Minibinder designs against a Bacteroidales winged helix domain

A phenylalanine on a β-strand stood out in the binding site of this target, a winged helix-turn-helix domain-containing protein from Bacteroidales. Beside it lay a largely nonpolar helical surface rimmed with glutamates. The starting binder, 94 residues long, met the site through helices 1, 2 and 4. All structures and binding effects described here were computed, not measured.

Target sequence: MSVNAEVEIGSNAGRVWSLLNEEGTKSVKEIIKRTKFSELEIYLSVGWLAREGKLNFEEQNNEMYLSLK

Starting binder sequence: SAERERRRRSRKAMLRVVQILAKKLQNTSLSQRKRLQIAIGLIGALGEYLDRLEEEGDEAEPEDERIVREVFRIIGEFAKESPEAAEVYRREFG

Predicted structure:
Amino acid sequence: MSVNAEVEIGSNAGRVWSLLNEEGTKSVKEIIKRTKFSELEIYLSVGWLAREGKLNFEEQNNEMYLSLK
Amino acid sequence: SAERERRRRSRKAMLRVVQILAKKLQNTSLSQRKRLQIAIGLIGALGEYLDRLEEEGDEAEPEDERIVREVFRIIGEFAKESPEAAEVYRREFG
């Protein structure tokens, strides 16, 4: 596995974590707008943060919301 | 209780993320590097979903069990063509 692939995911995940830490719960759509990451990059970050046990999830009105544990 | 129901909904939402990533992993028009990144995220999310299911003492519904089996199949197929994905899989589930 390329070390750069994991480092890139971890770096993007850090940006998502910081946004949630500073501003609270956000939908995936809001996170896309705030970070300018693609939907795919957001879901990759979400997978990373989830693996670390850092996220709670909630689906409302067909939207996925994320918050820090 | 309300808290137990919230946790169940959170797990089901997490399983939705797992399904999204699994579908993206099957997209062979993506580069091998991109598919590896997807597999890493998918394996991580699936691992956490299973950990929470066990920790919270719930049984997976039959439909959810089918989803998990299919996701493992999808990961396994990619792991055959990606040694890096196989390593991540083993690290999480082996």

Each design was built on the current lead, initially the starting binder, and compared with it. All replacements were in the binder.

Design 1. E84D shortened a helix 4 glutamate that only grazed target M1 and S2. The design ranked higher and became the current lead. D84 packed against both residues, suggesting that the shorter side chain fitted more snugly at the target's N-terminus.

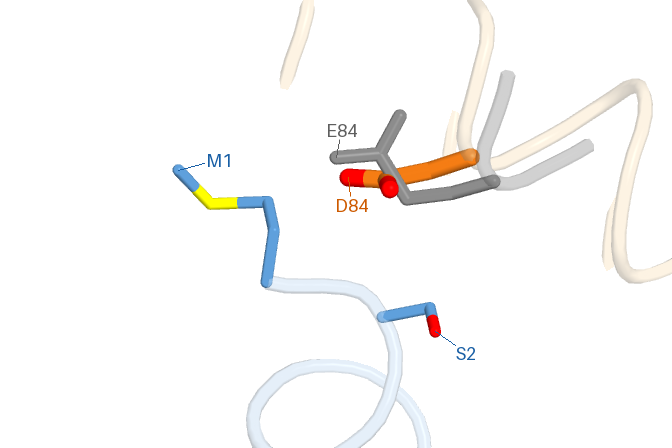
E84D beside target M1 and S2, with the old side chain gray, the new one orange and target residues blue. In every panel, a dashed line is a polar contact in that particular model; the discussion ignores those that don't recur across predictions.

Design 2. R16K changed a helix 1 arginine that formed a salt bridge with target E59 and lay against M64. G44E replaced a helix 2 glycine just brushing target G47 and R51. The modelled interface deteriorated sharply, and no reliable binding mode emerged. Glutamate may have lacked room where the helices approached closely, though lysine's shorter reach could also have mattered.

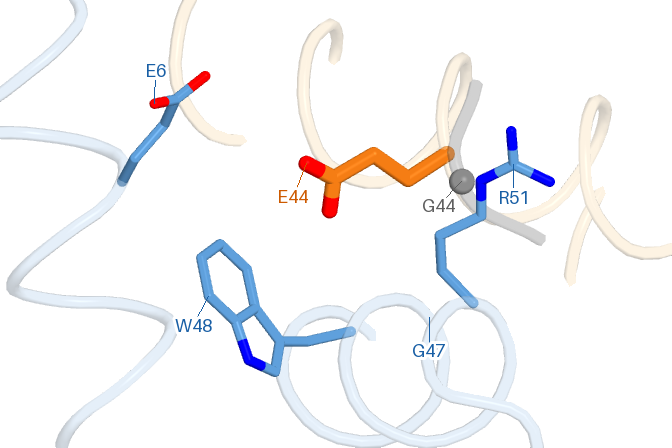
G44E with target E6, G47, W48 and R51.

Design 3. I40W and A45Y put aromatic rings on helix 2, where I40 had rested on target E6 and I9 and A45 had skimmed target G47. Computed binding went down steeply. The binder could not be placed with confidence, plausibly because one or both rings held the helix away from the target.

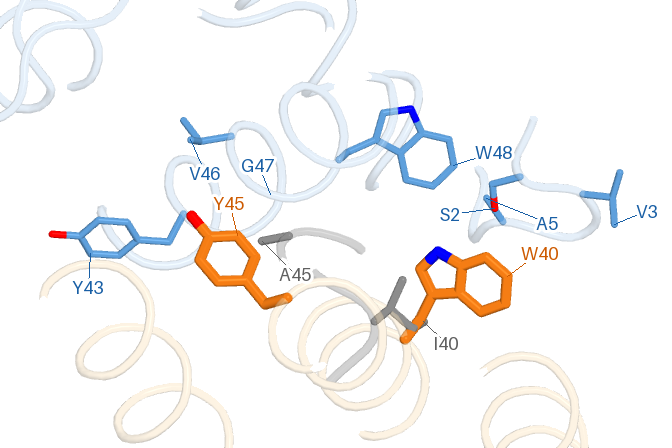
I40W and A45Y near target A5, Y43, G47 and W48.

Design 4. E48L removed a helix 2 charge lying against target A50, while E92D shortened the helix 4 salt-bridge partner of target R51. This design ranked lower. L48 reached target F57 as well as A50, and D92 kept the bridge, but the binder shifted. Its R6 and R9 paired with target E58 and E59, while S10 lost its hydrogen bond to the target F57 backbone and A13 left F57 and E58. The added contacts apparently did not repay this displacement of helix 1.

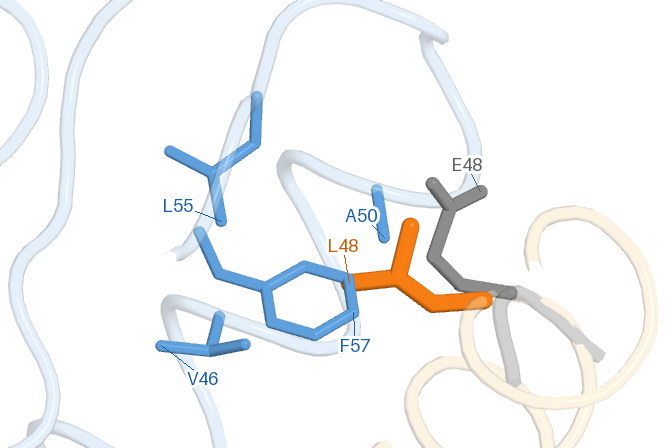
E48L with target V46, A50, L55 and F57, the old binder laid onto the new pose.

Design 5. R91K exchanged the helix 4 arginine that paired with target E6. The replacement was computed to be unfavorable. K91 made no lasting target contact, so positive charge alone seemed insufficient. Arginine's length and broad guanidinium group probably sustained the bridge.

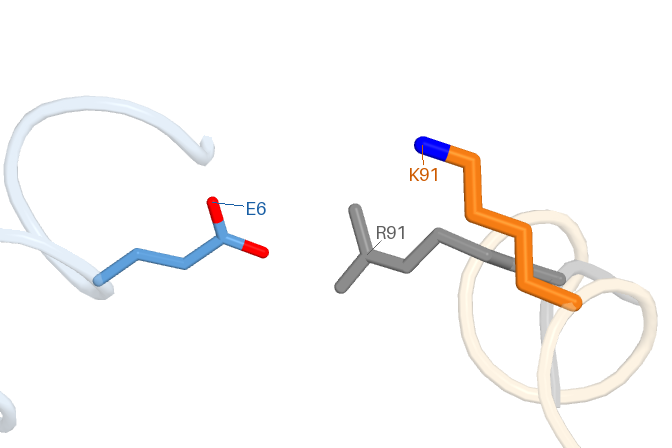
R91K and target E6.

Design 6. R33I replaced a helix 2 arginine that formed a salt bridge with target E8. Computed binding was about unchanged, and the current lead stayed. I33 packed against target M1, which binder D84 no longer did, and binder L36 reached target S2. The new packing may have offset the lost contacts.

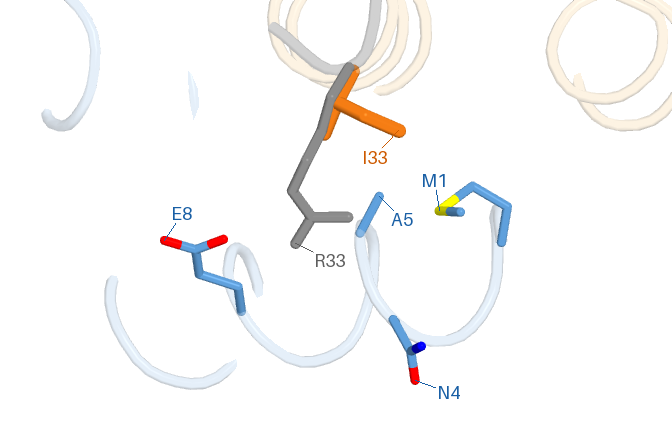
R33I with target M1, N4, A5 and E8.

Design 7. R6F changed a helix 1 arginine with only a glancing contact to target N56. Q37K changed a helix 2 glutamine that lay against target A5 and I9 and hydrogen-bonded to E8. The modelled interface improved greatly, making this the current lead. F6 settled against target N56, and K37 formed a salt bridge with target E8 while packing against it, A5, I9 and L44. Binder S10 also gained a hydrogen bond to target N56, and L36 met target S2. Lysine likely suited a nonpolar patch ending in an acid, but its contribution could not be separated from that of F6.

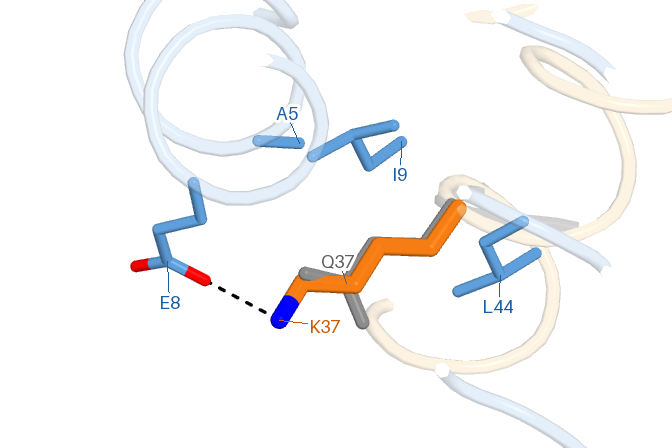
Q37K with target A5, E8, I9 and L44.

Design 8. M14L replaced a helix 1 methionine resting on target F57, and E59P replaced a loop residue with no persistent target contact. Computed binding went up, and both were carried forward. L14 still rested on target F57, P59 remained out of contact, and binder K24 stopped packing against target L40. The contacts did not explain the gain. A less flexible side chain or a stiffer loop might have helped.

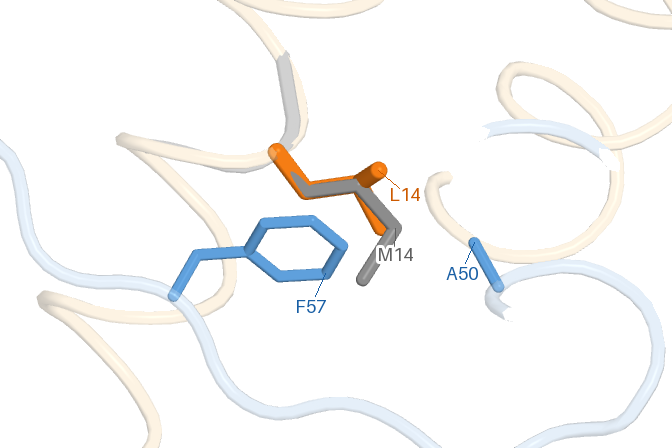
M14L with target A50 and F57.

Design 9. R52E reversed a helix 2 charge. The arginine had hydrogen-bonded to the backbone of target L55 but sat near the likewise positive target K69. The design ranked about level and was not kept. E52 traded that hydrogen bond for a salt bridge with target K69, and binder S10 lost its bond to target N56. Gains and losses seemed to cancel.

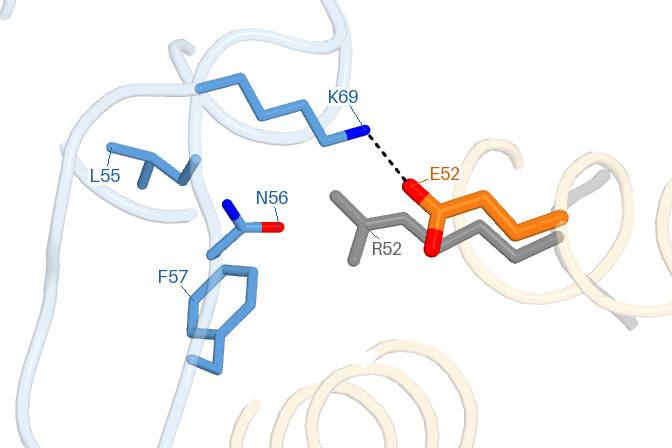
R52E with target L55, N56, F57 and K69.

Design 10. L14D and L21D replaced helix 1 leucines that lay against target F57 and Y43, respectively. The pair was computed to be strongly unfavorable, leaving no dependable pose. Burying carboxylates against aromatic rings would probably sacrifice both nonpolar packing and hydration.

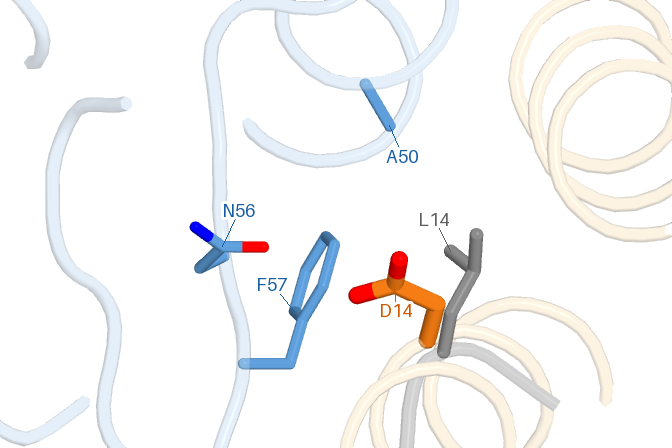
L14D with target A50, N56 and F57, the variant laid onto the earlier design's pose.

Design 11. I40F enlarged the helix 2 isoleucine, which now touched target E6, I9 and W48. The design ranked far lower. F40 kept target E6 and I9 and reached S2 and A5, but left W48. Binder K37 lost its packing on target A5 and E8, and D84 lost a hydrogen bond to the target M1 backbone. The ring apparently crowded its neighbors, consistent with the result for tryptophan in design 3.

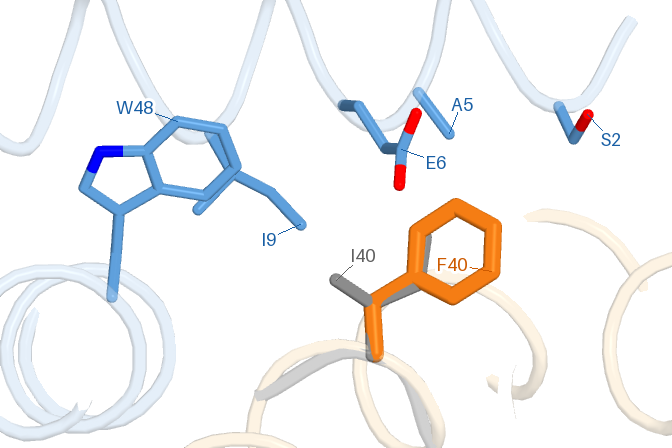
I40F with target S2, A5, E6, I9 and W48.

Design 12. L36V trimmed a helix 2 leucine lying against target S2. The modelled interface was much the same, so the current lead stood. V36 barely reached target S2, while binder E92 regained a salt bridge with target R51. The leucine contact was probably minor, or the bridge compensated for it.

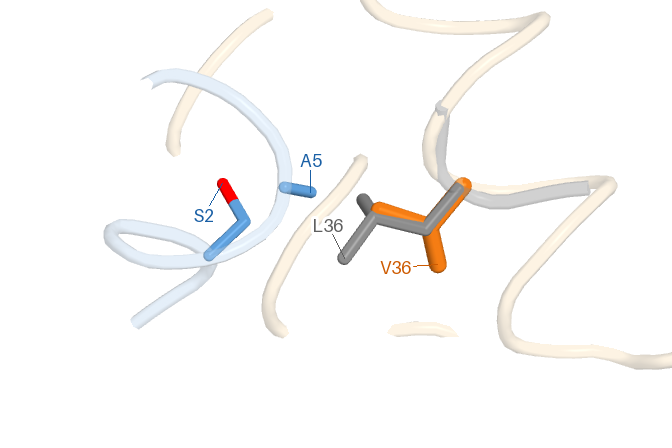
L36V with target S2 and A5.

Design 13. A13S added a hydroxyl to a helix 1 alanine nestled against target F57, E58 and M64. R91K again replaced the arginine that bridged to target E6 and sat near the positive target R51. Computed binding went down markedly. S13 lost target E58 and K91 held no stable contact, while binder K37 and I40 stopped packing on target E8 and W48, respectively. R91K had already been unfavorable alone, and a polar group in the tight site at position 13 may have added to the cost.

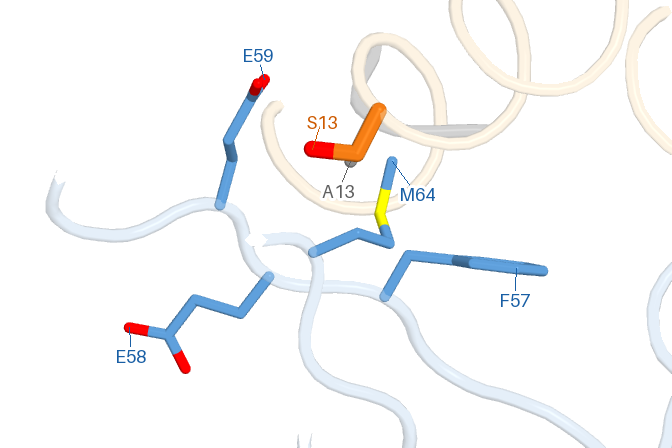
A13S with target F57, E58, E59 and M64.

Design 14. R9L replaced a helix 1 arginine at the fringe of target F57, and E48W replaced the helix 2 glutamate against target A50. The design ranked much lower, with no trustworthy placement of the binder. Tryptophan may have been too bulky, or losing R9 may have weakened attraction to the acidic target strand.

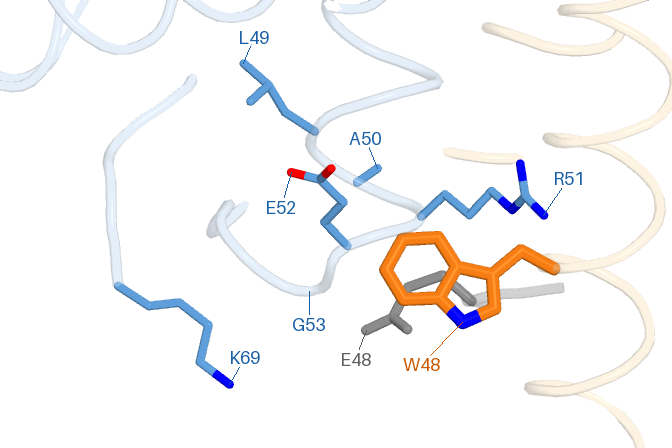
E48W near target A50, R51, G53 and K69.

Design 15. K24Y replaced a helix 1 lysine now paired with target E39. R52E again replaced the arginine bonded to the target L55 backbone near K69. Computed binding hardly moved, and neither was retained. Y24 packed against target L40, E52 bridged to target K69, and binder S10 again lost its bond to target N56. Since R52E alone had been neutral, position 24 appeared to accept either a salt bridge or nonpolar packing.

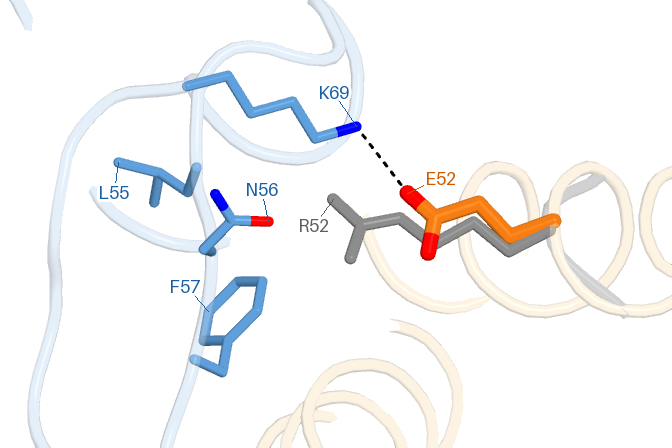
R52E alongside target L55, N56, F57 and K69.

Design 16. S10F replaced the helix 1 serine that hydrogen-bonded to target N56 and the F57 backbone. K37M neutralized the helix 2 lysine that bridged to target E8 and lay along A5, I9 and L44. The modelled interface deteriorated badly. Both new residues packed against the old partners, but without the polar bonds. Binder L21 and E48 gained target L44 and R51, whereas binder F6, A13 and V17 lost target N56, M64 and V46, respectively. The missing bonds and an unseated helix 1 were both plausible causes.

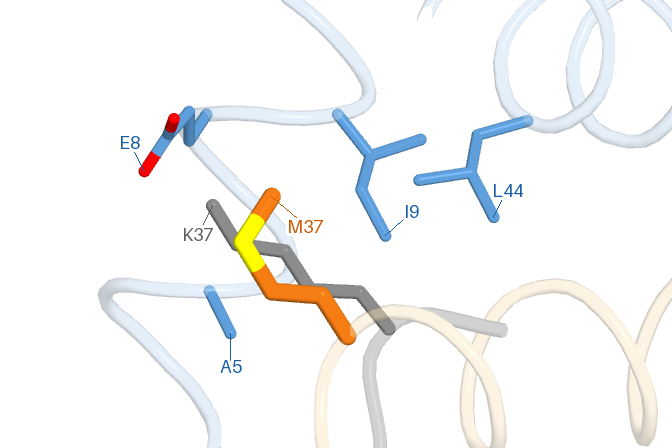
K37M with target A5, E8, I9 and L44.

Design 17. R16P replaced the helix 1 arginine that bridged to target E59 and rested on M64. E48R reversed the helix 2 charge against target A50. Together they were computed to be highly unfavorable, and no credible pose was found. Proline could have disrupted helix 1 as well as removing the bridge, and R48 could have been repelled by target R51 and K69.

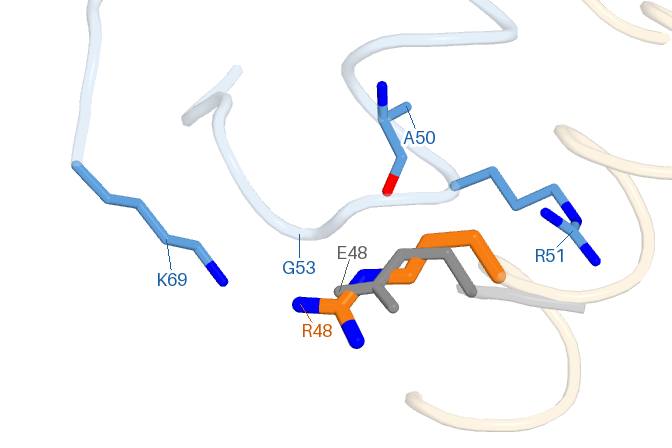
E48R with target A50, R51, G53 and K69.

Design 8 was the best overall and ranked far above the starting binder, with a confidently predicted interface. It carried R6F, M14L, Q37K, E59P and E84D.

Final binder sequence: SAEREFRRRSRKALLRVVQILAKKLQNTSLSQRKRLKIAIGLIGALGEYLDRLEEEGDPAEPEDERIVREVFRIIGEFAKESPDAAEVYRREFG

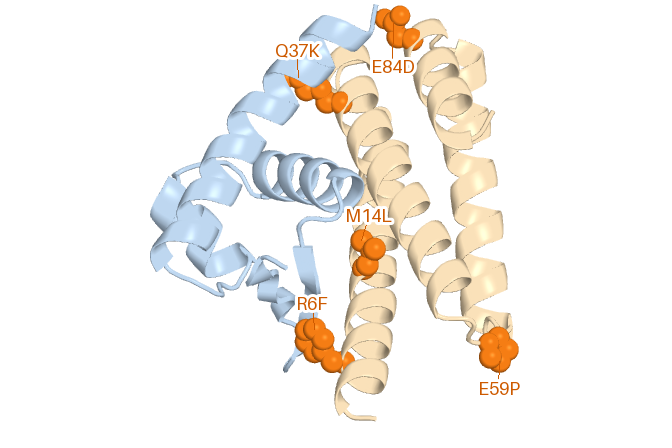
The whole final complex, with the target pale blue, the binder pale orange and side chains differing from the start as orange spheres.

The predictions favored a helix 1 that covered target F57, Y43 and M64 with compact nonpolar residues (binder A13, L14, V17, I20 and L21). Around these, binder S10 hydrogen-bonded to the target strand, F6 lay on target N56 and R16 paired with target E59. On helix 2 they favored isoleucine at 40, against target I9 and W48, and lysine at 37, spanning nonpolar surface to reach target E8. On helix 4 they favored aspartate at 84 by the target's N-terminus and arginine over lysine at 91, opposite target E6. Binder positions 24, 33, 36 and 52 tolerated the alternatives tried.

The predictions argued most directly against an aromatic ring at binder position 40 and lysine at 91. On the weaker evidence of paired replacements, they also disfavored acids at 14 and 21, added bulk at 10, 44 and 45, serine at 13, an uncharged residue at 37, and the replacements tried at 16 and 48.